# Design review: a nanobody against a B12-binding domain

The target is a B12-binding domain-containing protein from Actinomycetes, possibly one domain of a longer chain. The site spans two helical stretches, one bearing arginines and the other glutamates, and the loops that follow them. Nothing here rests on measurement: structures and effects alike are predicted.

Target sequence: MTSVEIFEDLGRRDAFGPLVSRARKFLVSSVPSDSHMWNLVALQIFLEEMGHEVVNLGACVPTELLLRRCHAERPDCVVISSVNGHGHIDGARLITALRADPGLARLNVVIGGKLGVEGEANSQFEQELLELGFDAVFHVGAGDSAHAIESFRRYISSHVEQVT

Starting nanobody: QVQLVESGGGLVQAGGSLRLSCAASGSISDVKAMGWYRQAPGKQRELVATIGSDGFILYADSVKGRFTISRDNAKNTVYLQMNSLKPEDTAVYYCRHNVYDDYGNYAYWGQGTQVTVSS

Predicted starting complex, target first:
Amino acid sequence: MTSVEIFEDLGRRDAFGPLVSRARKFLVSSVPSDSHMWNLVALQIFLEEMGHEVVNLGACVPTELLLRRCHAERPDCVVISSVNGHGHIDGARLITALRADPGLARLNVVIGGKLGVEGEANSQFEQELLELGFDAVFHVGAGDSAHAIESFRRYISSHVEQVT
Amino acid sequence: QVQLVESGGGLVQAGGSLRLSCAASGSISDVKAMGWYRQAPGKQRELVATIGSDGFILYADSVKGRFTISRDNAKNTVYLQMNSLKPEDTAVYYCRHNVYDDYGNYAYWGQGTQVTVSS
């Protein structure tokens, strides 16, 4: 065995490296009425930089397709994005359909972004979405995106990465 | 230990009405949304209606204008008034109480009550 072959064997620490690391699988999607893609790509990059696997379904995902992909992919967490201001109503329809499925009753599902348009009671919408079955809500107000992203990161560490 | 108990189901002719009620048999802290779901034979369980603690209401499209959900917070009881019933409303109706607290999101489900709508 040459020194290069020994180095390549040592470089295979991946077989031993994730002994305690628990890369998690995230499914990232938008509410059905939202066509914005750039925030989904940013979320994917953010989660991949944390060491996680990401399935990005893209924008404008119908609820029934999302549910089928949850069964097929069996993610550790589903992240729903809304930046178009319809996150409250579309989120409510999405989560009530998801929680009606017994196979998805315990799935970790969160929503973030802009839940309503300017001037609407976004904190009330956050409470209503939690009541309907989201595990967490990361509302973005004016100038708030950094705070919401940090809150999301803390949530992942405490509620998603703790599963072995 | 808490159980949800549904009542008010039964057999009714098309065009008729039924009123479902659901109460907890014990104490549930921090009940948030209350709702009704249904499952017809060979079908998946689906939302019928849900009502939040602030009065926010969501109906399935198939029941809008015919069904009315309401709640009594003092009794932790949810009601479903079902008018203009159709044979396709035949299903087992399940009550759900959602709790969201520091420990996460939990749901309690009832055992179900049969609603049968004959032509």
């Amino acid at each position: 065995m040459t020194s290069v072959e020994i180095f390549e064997d040592l470089g295979r620490r991946d077989a031993f490296g994730p002994l305690v690391s628990r890369a998690r699988k995230f499914l990232v999607s938008s509410v059905p009425s939202d066509s914005h893609m750039w925030n989904l790509v940013a979320l994917q990059i953010f989660l991949e930089e944390m060491g996680h696997e990401v399935v990005n379904l893209g924008a404008c995902v119908p609820t029934e397709l999302l549910l089928r992909r949850c069964h097929a992919e069996r993610p550790d967490c589903v992240v729903i994005s809304s930046v178009n201001g319809h996150g409250h109503i579309d989120g409510a329809r999405l989560i009530t359909a998801l929680r009606a499925d017994p196979g998805l009753a315990r799935l970790n599902v969160v929503i973030g972004g802009k839940l309503g348009v300017e001037g609407e009671a976004n904190s009330q919408f956050e409470q209503e979405l939690l009541e309907l079955g989201f595990d967490a809500v990361f509302h973005v107000g004016a100038g708030d995106s950094a705070h919401a992203i940090e809150s999301f990161r803390r949530y992942i560490s405490s509620h998603v990465e703790q599963v072995t | 230990q808490v159980q949800l108990v549904e009542s008010g189901g039964g057999l009714v002719q098309a065009g008729g009405s039924l009123r479902l009620s659901c109460a907890a048999s014990g104490s549930i802290s921090d009940v948030k949304a209350m709702g009704w779901y249904r499952q017809a034979p060979g079908k998946q369980r689906e939302l019928v209606a849900t009502i939040g603690s602030d009065g926010f209401i969501l109906y399935a499209d198939s029941v809008k204008g015919r069904f009315t959900i309401s709640r009594d917070n003092a009794k932790n009881t949810v009601y479903l008034q079902m008018n203009s019933l159709k044979p396709e409303d035949t299903a087992v109706y399940y009550c759900r109480h959602n709790v969201y607290d520091d420990y996460g999101n939990y749901a309690y489900w009832g055992q179900g009550t049969q609603v049968t709508v004959s032509s």

Residues are numbered sequentially along each chain, without an antibody scheme. Each step alters the parent sequence, meaning the best design so far.

## CDR3 and CDR2 along the acidic helix

Step 1 makes Y100N in CDR3. Here the change keeps predicted binding about steady. Binder Tyr100 rests against target Leu130, which asparagine only grazes, and binder Asn105 loses its hydrogen bond to that leucine's backbone. Neither contact seems decisive, and the parent sequence stays.

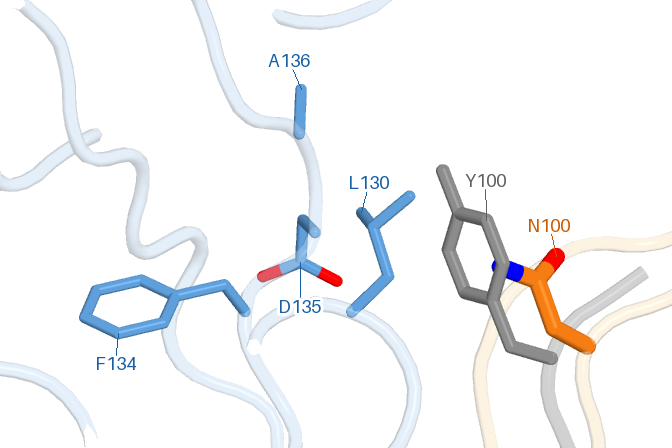
Y100N near target Leu130 and Asp135, with the old side chain gray, the new one orange and target residues blue. Dashes in these pictures mark polar contacts in a single prediction; the text counts only contacts that most of the models share.

Step 2 makes F56L in CDR2, under which modelled binding is severely impaired. The binder's ring lies against target His88, Glu128 and Leu132, whereas the leucine variant has no reliable placement. Hydrophobicity alone apparently cannot replace a broad, flat ring spanning both helices, so Phe56 stays.

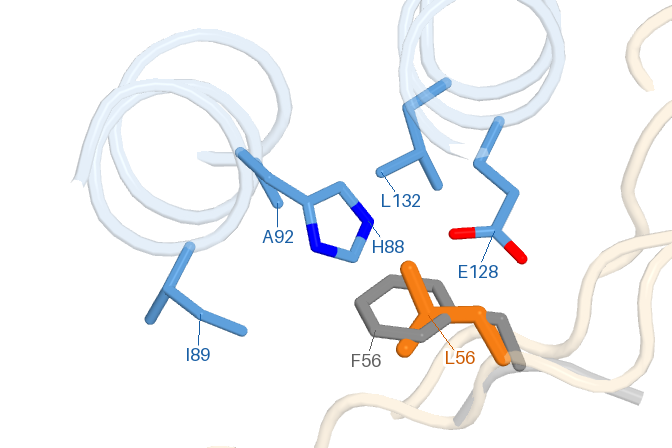
F56L overlaid on the parent pose, among target His88, Glu128 and Leu132.

Step 3 makes D54S, and its predicted binding outlook is positive. Binder Asp54 hydrogen-bonds to target Gln124 but presses a negative charge against target Glu128. Serine only brushes these residues, and binder Arg96 gains a hydrogen bond to the backbone of target Arg99. Relief from repulsion probably outweighs the lost bond. D54S enters the parent sequence.

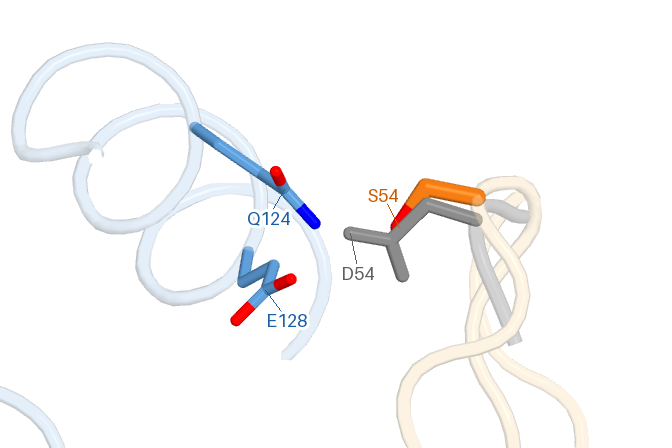
D54S beside target Gln124 and Glu128.

## Contacts across both helices

Step 4 makes R96Y in CDR3, a variant expected to associate less readily than the parent sequence. Tyrosine leans on target Thr96 and gives up arginine's bond to the target Arg99 backbone. Around target Glu131, binder Ala33 loses its packing and Ser53 its backbone bond, although binder Ser54 gains hydrogen bonds. The bulky ring may shift how the nanobody sits. The change is dropped.

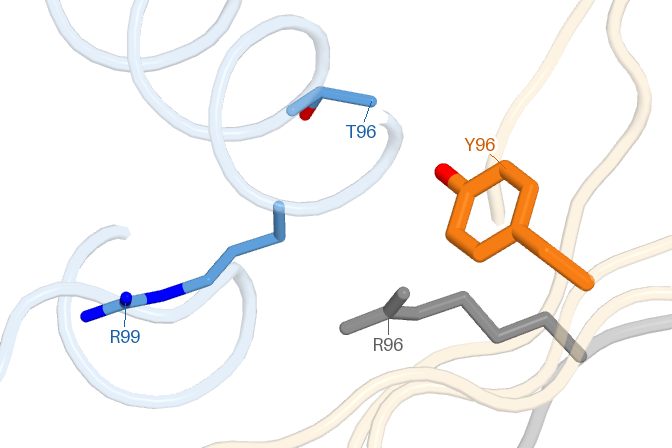
R96Y beside target Thr96 and Arg99.

Step 5 combines F56G, L58P, N98L and N105T, which are predicted to be highly detrimental to binding. No dependable complex emerges. The changes remove the binder's Phe56 ring, the leucine touching target Ala92, and two asparagines that bond to the target backbone at Glu131 and Gly133. This step cannot separate their effects, and none is kept.

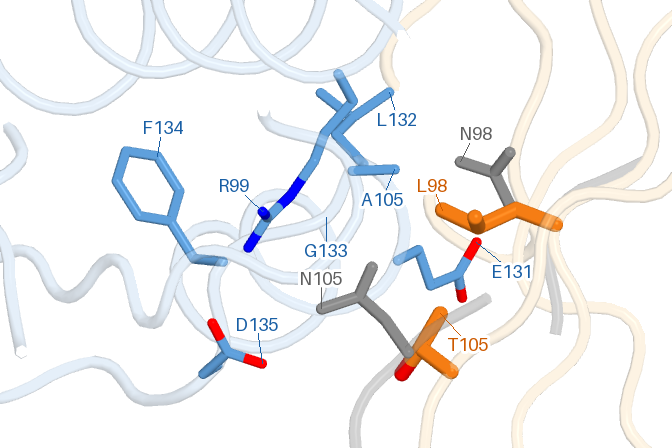
N105T and N98L overlaid on the parent pose, near target Glu131, Gly133 and Asp135.

Step 6 makes F56G alone. According to the prediction, this variant binds far worse than the parent sequence, again without a settled position. Glycine has no side chain to cover target Glu128, Glu131 and Leu132. Losing the ring is thus enough for a failure like step 5, though that does not clear the other changes. Phe56 is retained.

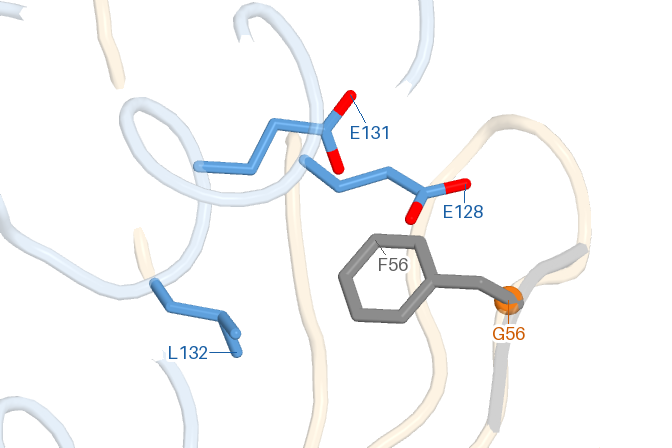
F56G overlaid on the parent pose, facing target Glu128, Glu131 and Leu132.

Step 7 combines S53L, S54R, L58V and N98Q. Here the changes sharply lower computed binding, leave the docking uncertain and are discarded. Leucine cannot make the side-chain hydrogen bond from binder Ser53 to target Glu131, and glutamine may be too long to preserve binder Asn98's bond to the same residue's backbone. Arginine adds bulk nearby, while valine has less reach toward target Ala92. Any of these could contribute.

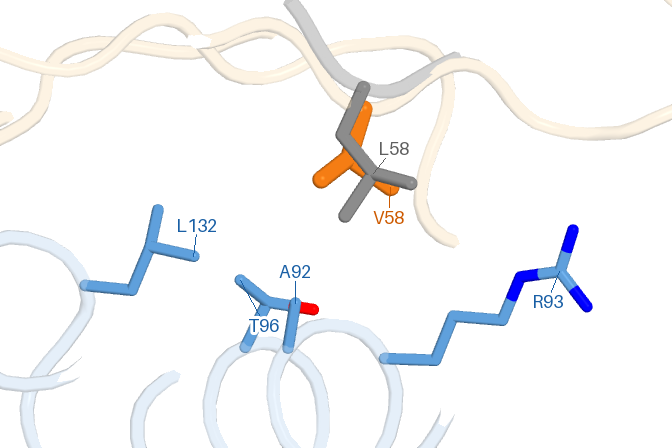
L58V near target Ala92, Arg93 and Thr96.

Step 8 makes A33G in CDR1, and predicted binding is greatly impaired. The binder's alanine methyl sits against target Glu131, which glycine scarcely reaches. Farther away, binder Leu58 loses target Ala92 and binder Arg96 loses its bond to target Arg99. The methyl may help seat the whole interface, or glycine may loosen the backbone. Ala33 stays.

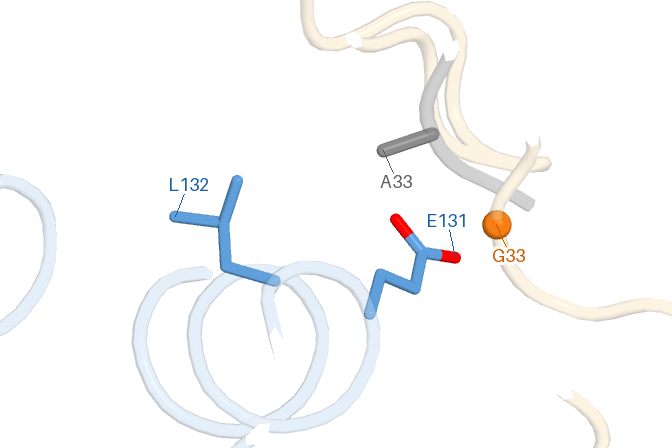
A33G beside target Glu131 and Leu132.

## CDR3 at the loop after the acidic helix

Step 9 makes N105D, whose computed binding outlook is negative. Binder Asn105 lies against target Gly133 and hydrogen-bonds to its backbone. Aspartate has a similar shape but lacks the amide donor and brings a negative charge close to target Asp135. Both differences plausibly hurt, and the parent sequence stands.

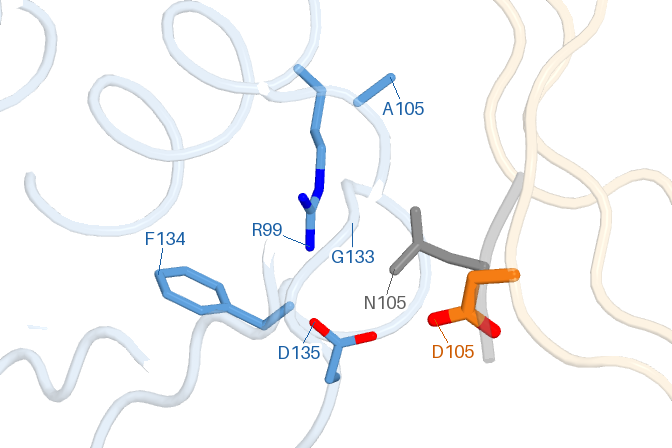
N105D near target Gly133 and Asp135.

Step 10 makes N105T, and the variant is predicted to associate far less readily than the parent sequence. Short, branched threonine may miss the backbone of target Gly133. With no trustworthy bound arrangement, the contacts cannot explain why it fares worse than aspartate. It is not carried forward.

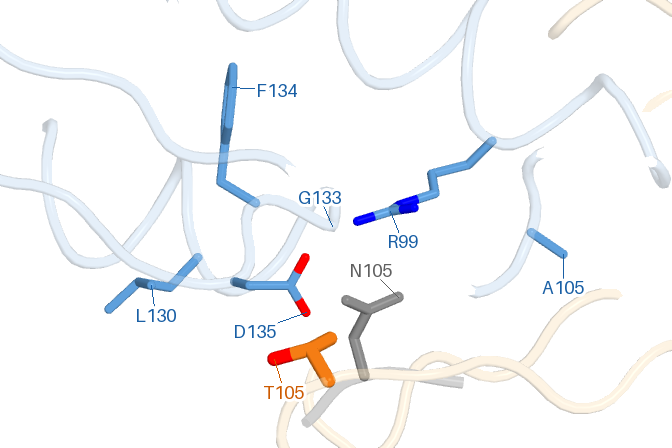
N105T near target Leu130, Gly133 and Phe134.

## The CDR2 surface and its neighbours

Step 11 combines A33H, F56W, L58Q and G104I, a set expected to be very detrimental to binding. The variant cannot be placed with confidence and is set aside. Histidine and tryptophan may crowd the surface around target Glu131, and glutamine puts a polar group by target Ala92. Binder Gly104 has no stable target contact, but isoleucine could restrict its loop. No single cause is isolated.

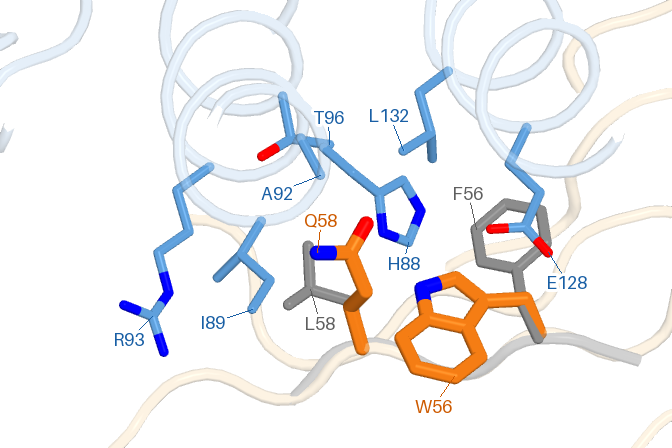
F56W and L58Q overlaid on the parent pose, near target His88, Ala92 and Leu132.

Step 12 makes G52V. According to the prediction, this variant binds better than the parent sequence. Glycine hardly meets target Glu131, whereas valine nestles against target Glu128, Glu131 and Leu132, apparently filling spare room. Even glutamates offer nonpolar surface along their carbon stems. Binder Ser54 also gains packing and a hydrogen bond with target Glu128, and binder Phe56 regains target His88. G52V joins D54S in the parent sequence.

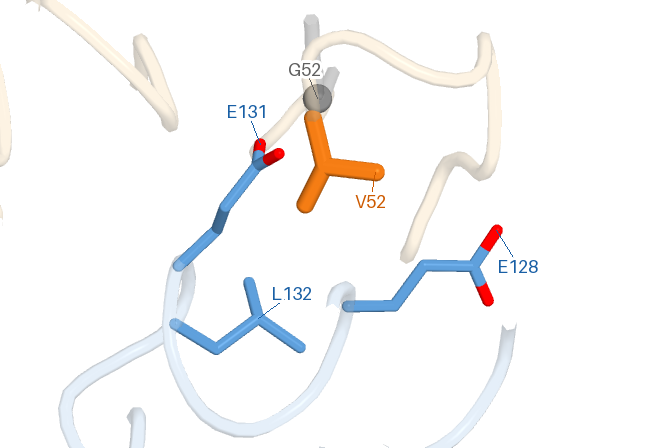
G52V among target Glu128, Glu131 and Leu132.

Step 13 combines V52A, F56Y, L58H and Y100D. Here modelled binding falls steeply, with no credible docking. Alanine trims the new valine contact, tyrosine adds a hydroxyl between the helices, and histidine replaces the leucine against target Ala92 and Arg93. Aspartate swaps the ring on target Leu130 for a charge in an acidic neighbourhood. Their shares of the loss are unknown, and all are dropped.

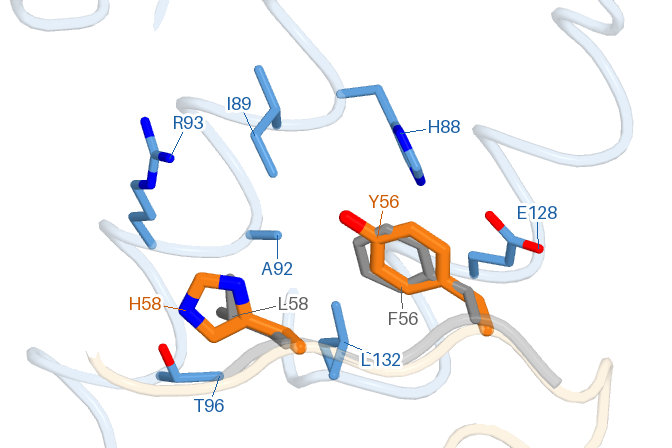
F56Y and L58H overlaid on the parent pose, near target His88, Ala92 and Arg93.

## CDR1 and the target's loops

Step 14 combines V31K, R96N, Y103L and N105R, under which predicted binding is improved. Binder Arg105 trades asparagine's bonds to the backbone of target Leu130, Gly133 and Phe134 for a salt bridge with target Asp135 and a bond to the backbone of target Ala105, despite nearing target Arg99.

Binder Lys31 only skims target Gln127 and Glu131, and binder Asn96 and Leu103 make no lasting contact, so the bond from position 96 appears dispensable here. Framework Arg45 gains a bond to the backbone of target Ala100, while binder Lys32 and Thr50 lose packing. The salt bridge is a plausible contributor, but no variant isolates it. All four changes are carried forward.

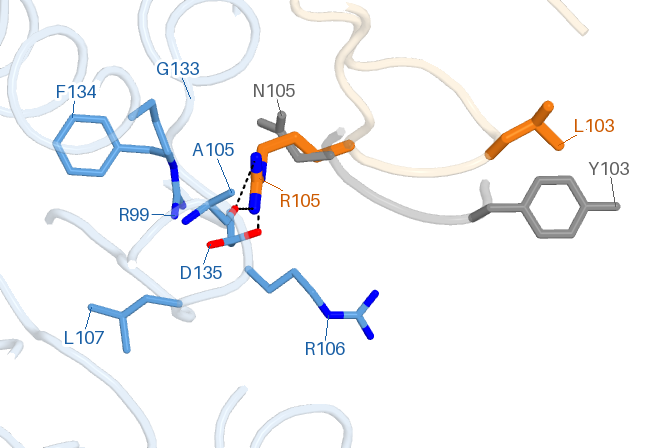
N105R and Y103L near target Arg99, Ala105 and Asp135.

Step 15 combines K32R, S53N, F56P and R105S, and the predicted binding outlook is strongly negative. No well-defined complex results. Binder Lys32 has little contact to lose, but the other changes replace the serine bonded to target Glu131, the central ring and the partner of target Asp135. Earlier steps make the ring a suspect without settling the cause. The parent sequence stands.

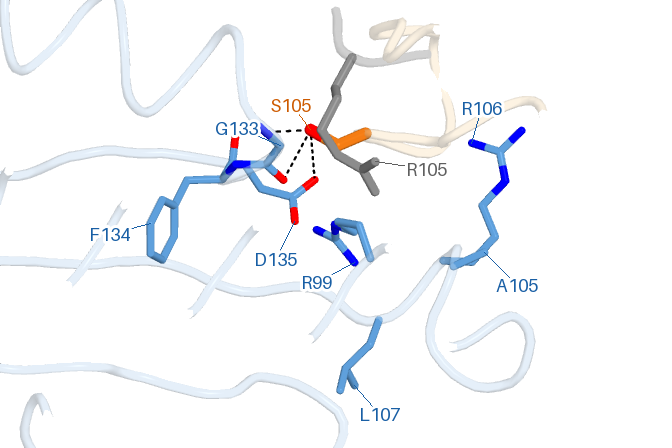
R105S near target Ala105, Gly133 and Asp135.

## The whole interface

The best design comes from step 14 and carries V31K, G52V, D54S, R96N, Y103L and N105R. It is predicted to bind far better than the starting nanobody, with a confidently modelled interface.

Final sequence: QVQLVESGGGLVQAGGSLRLSCAASGSISDKKAMGWYRQAPGKQRELVATIVSSGFILYADSVKGRFTISRDNAKNTVYLQMNSLKPEDTAVYYCNHNVYDDLGRYAYWGQGTQVTVSS

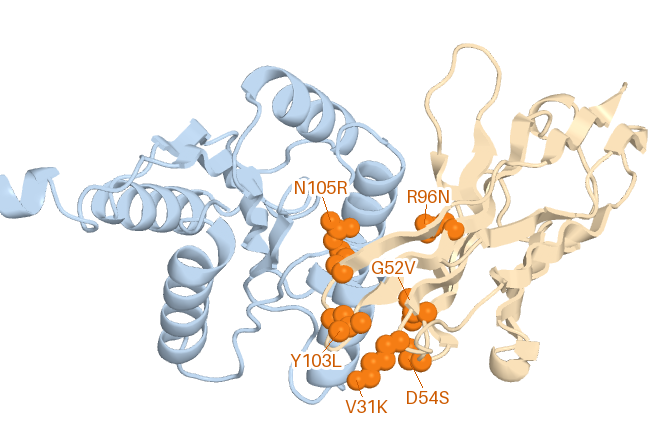
The final complex, with the target pale blue, the binder pale orange and side chains that differ from the start as orange spheres.

The predictions favor a binder with Phe56 spanning the two helices and compact nonpolar side chains, Val52 and Ala33, against target Glu131. Binder Ser53 and Asn98 hydrogen-bond to that glutamate, and binder Leu58 covers target Ala92 and Arg93, though none of these three is tested alone. Framework Tyr37, Arg45 and Leu47 add untested contacts around target Thr96 and Ala100.

Binder position 54 does best small, neutral and polar. Position 105 suits a hydrogen-bond donor with enough reach, either asparagine or, with its accompanying changes, arginine. Position 100 tolerates asparagine. The predictions argue against negative charge facing target Glu128 or Asp135 and, in the binder, against glycine at 33, tyrosine at 96, threonine at 105 and any loss of the Phe56 ring.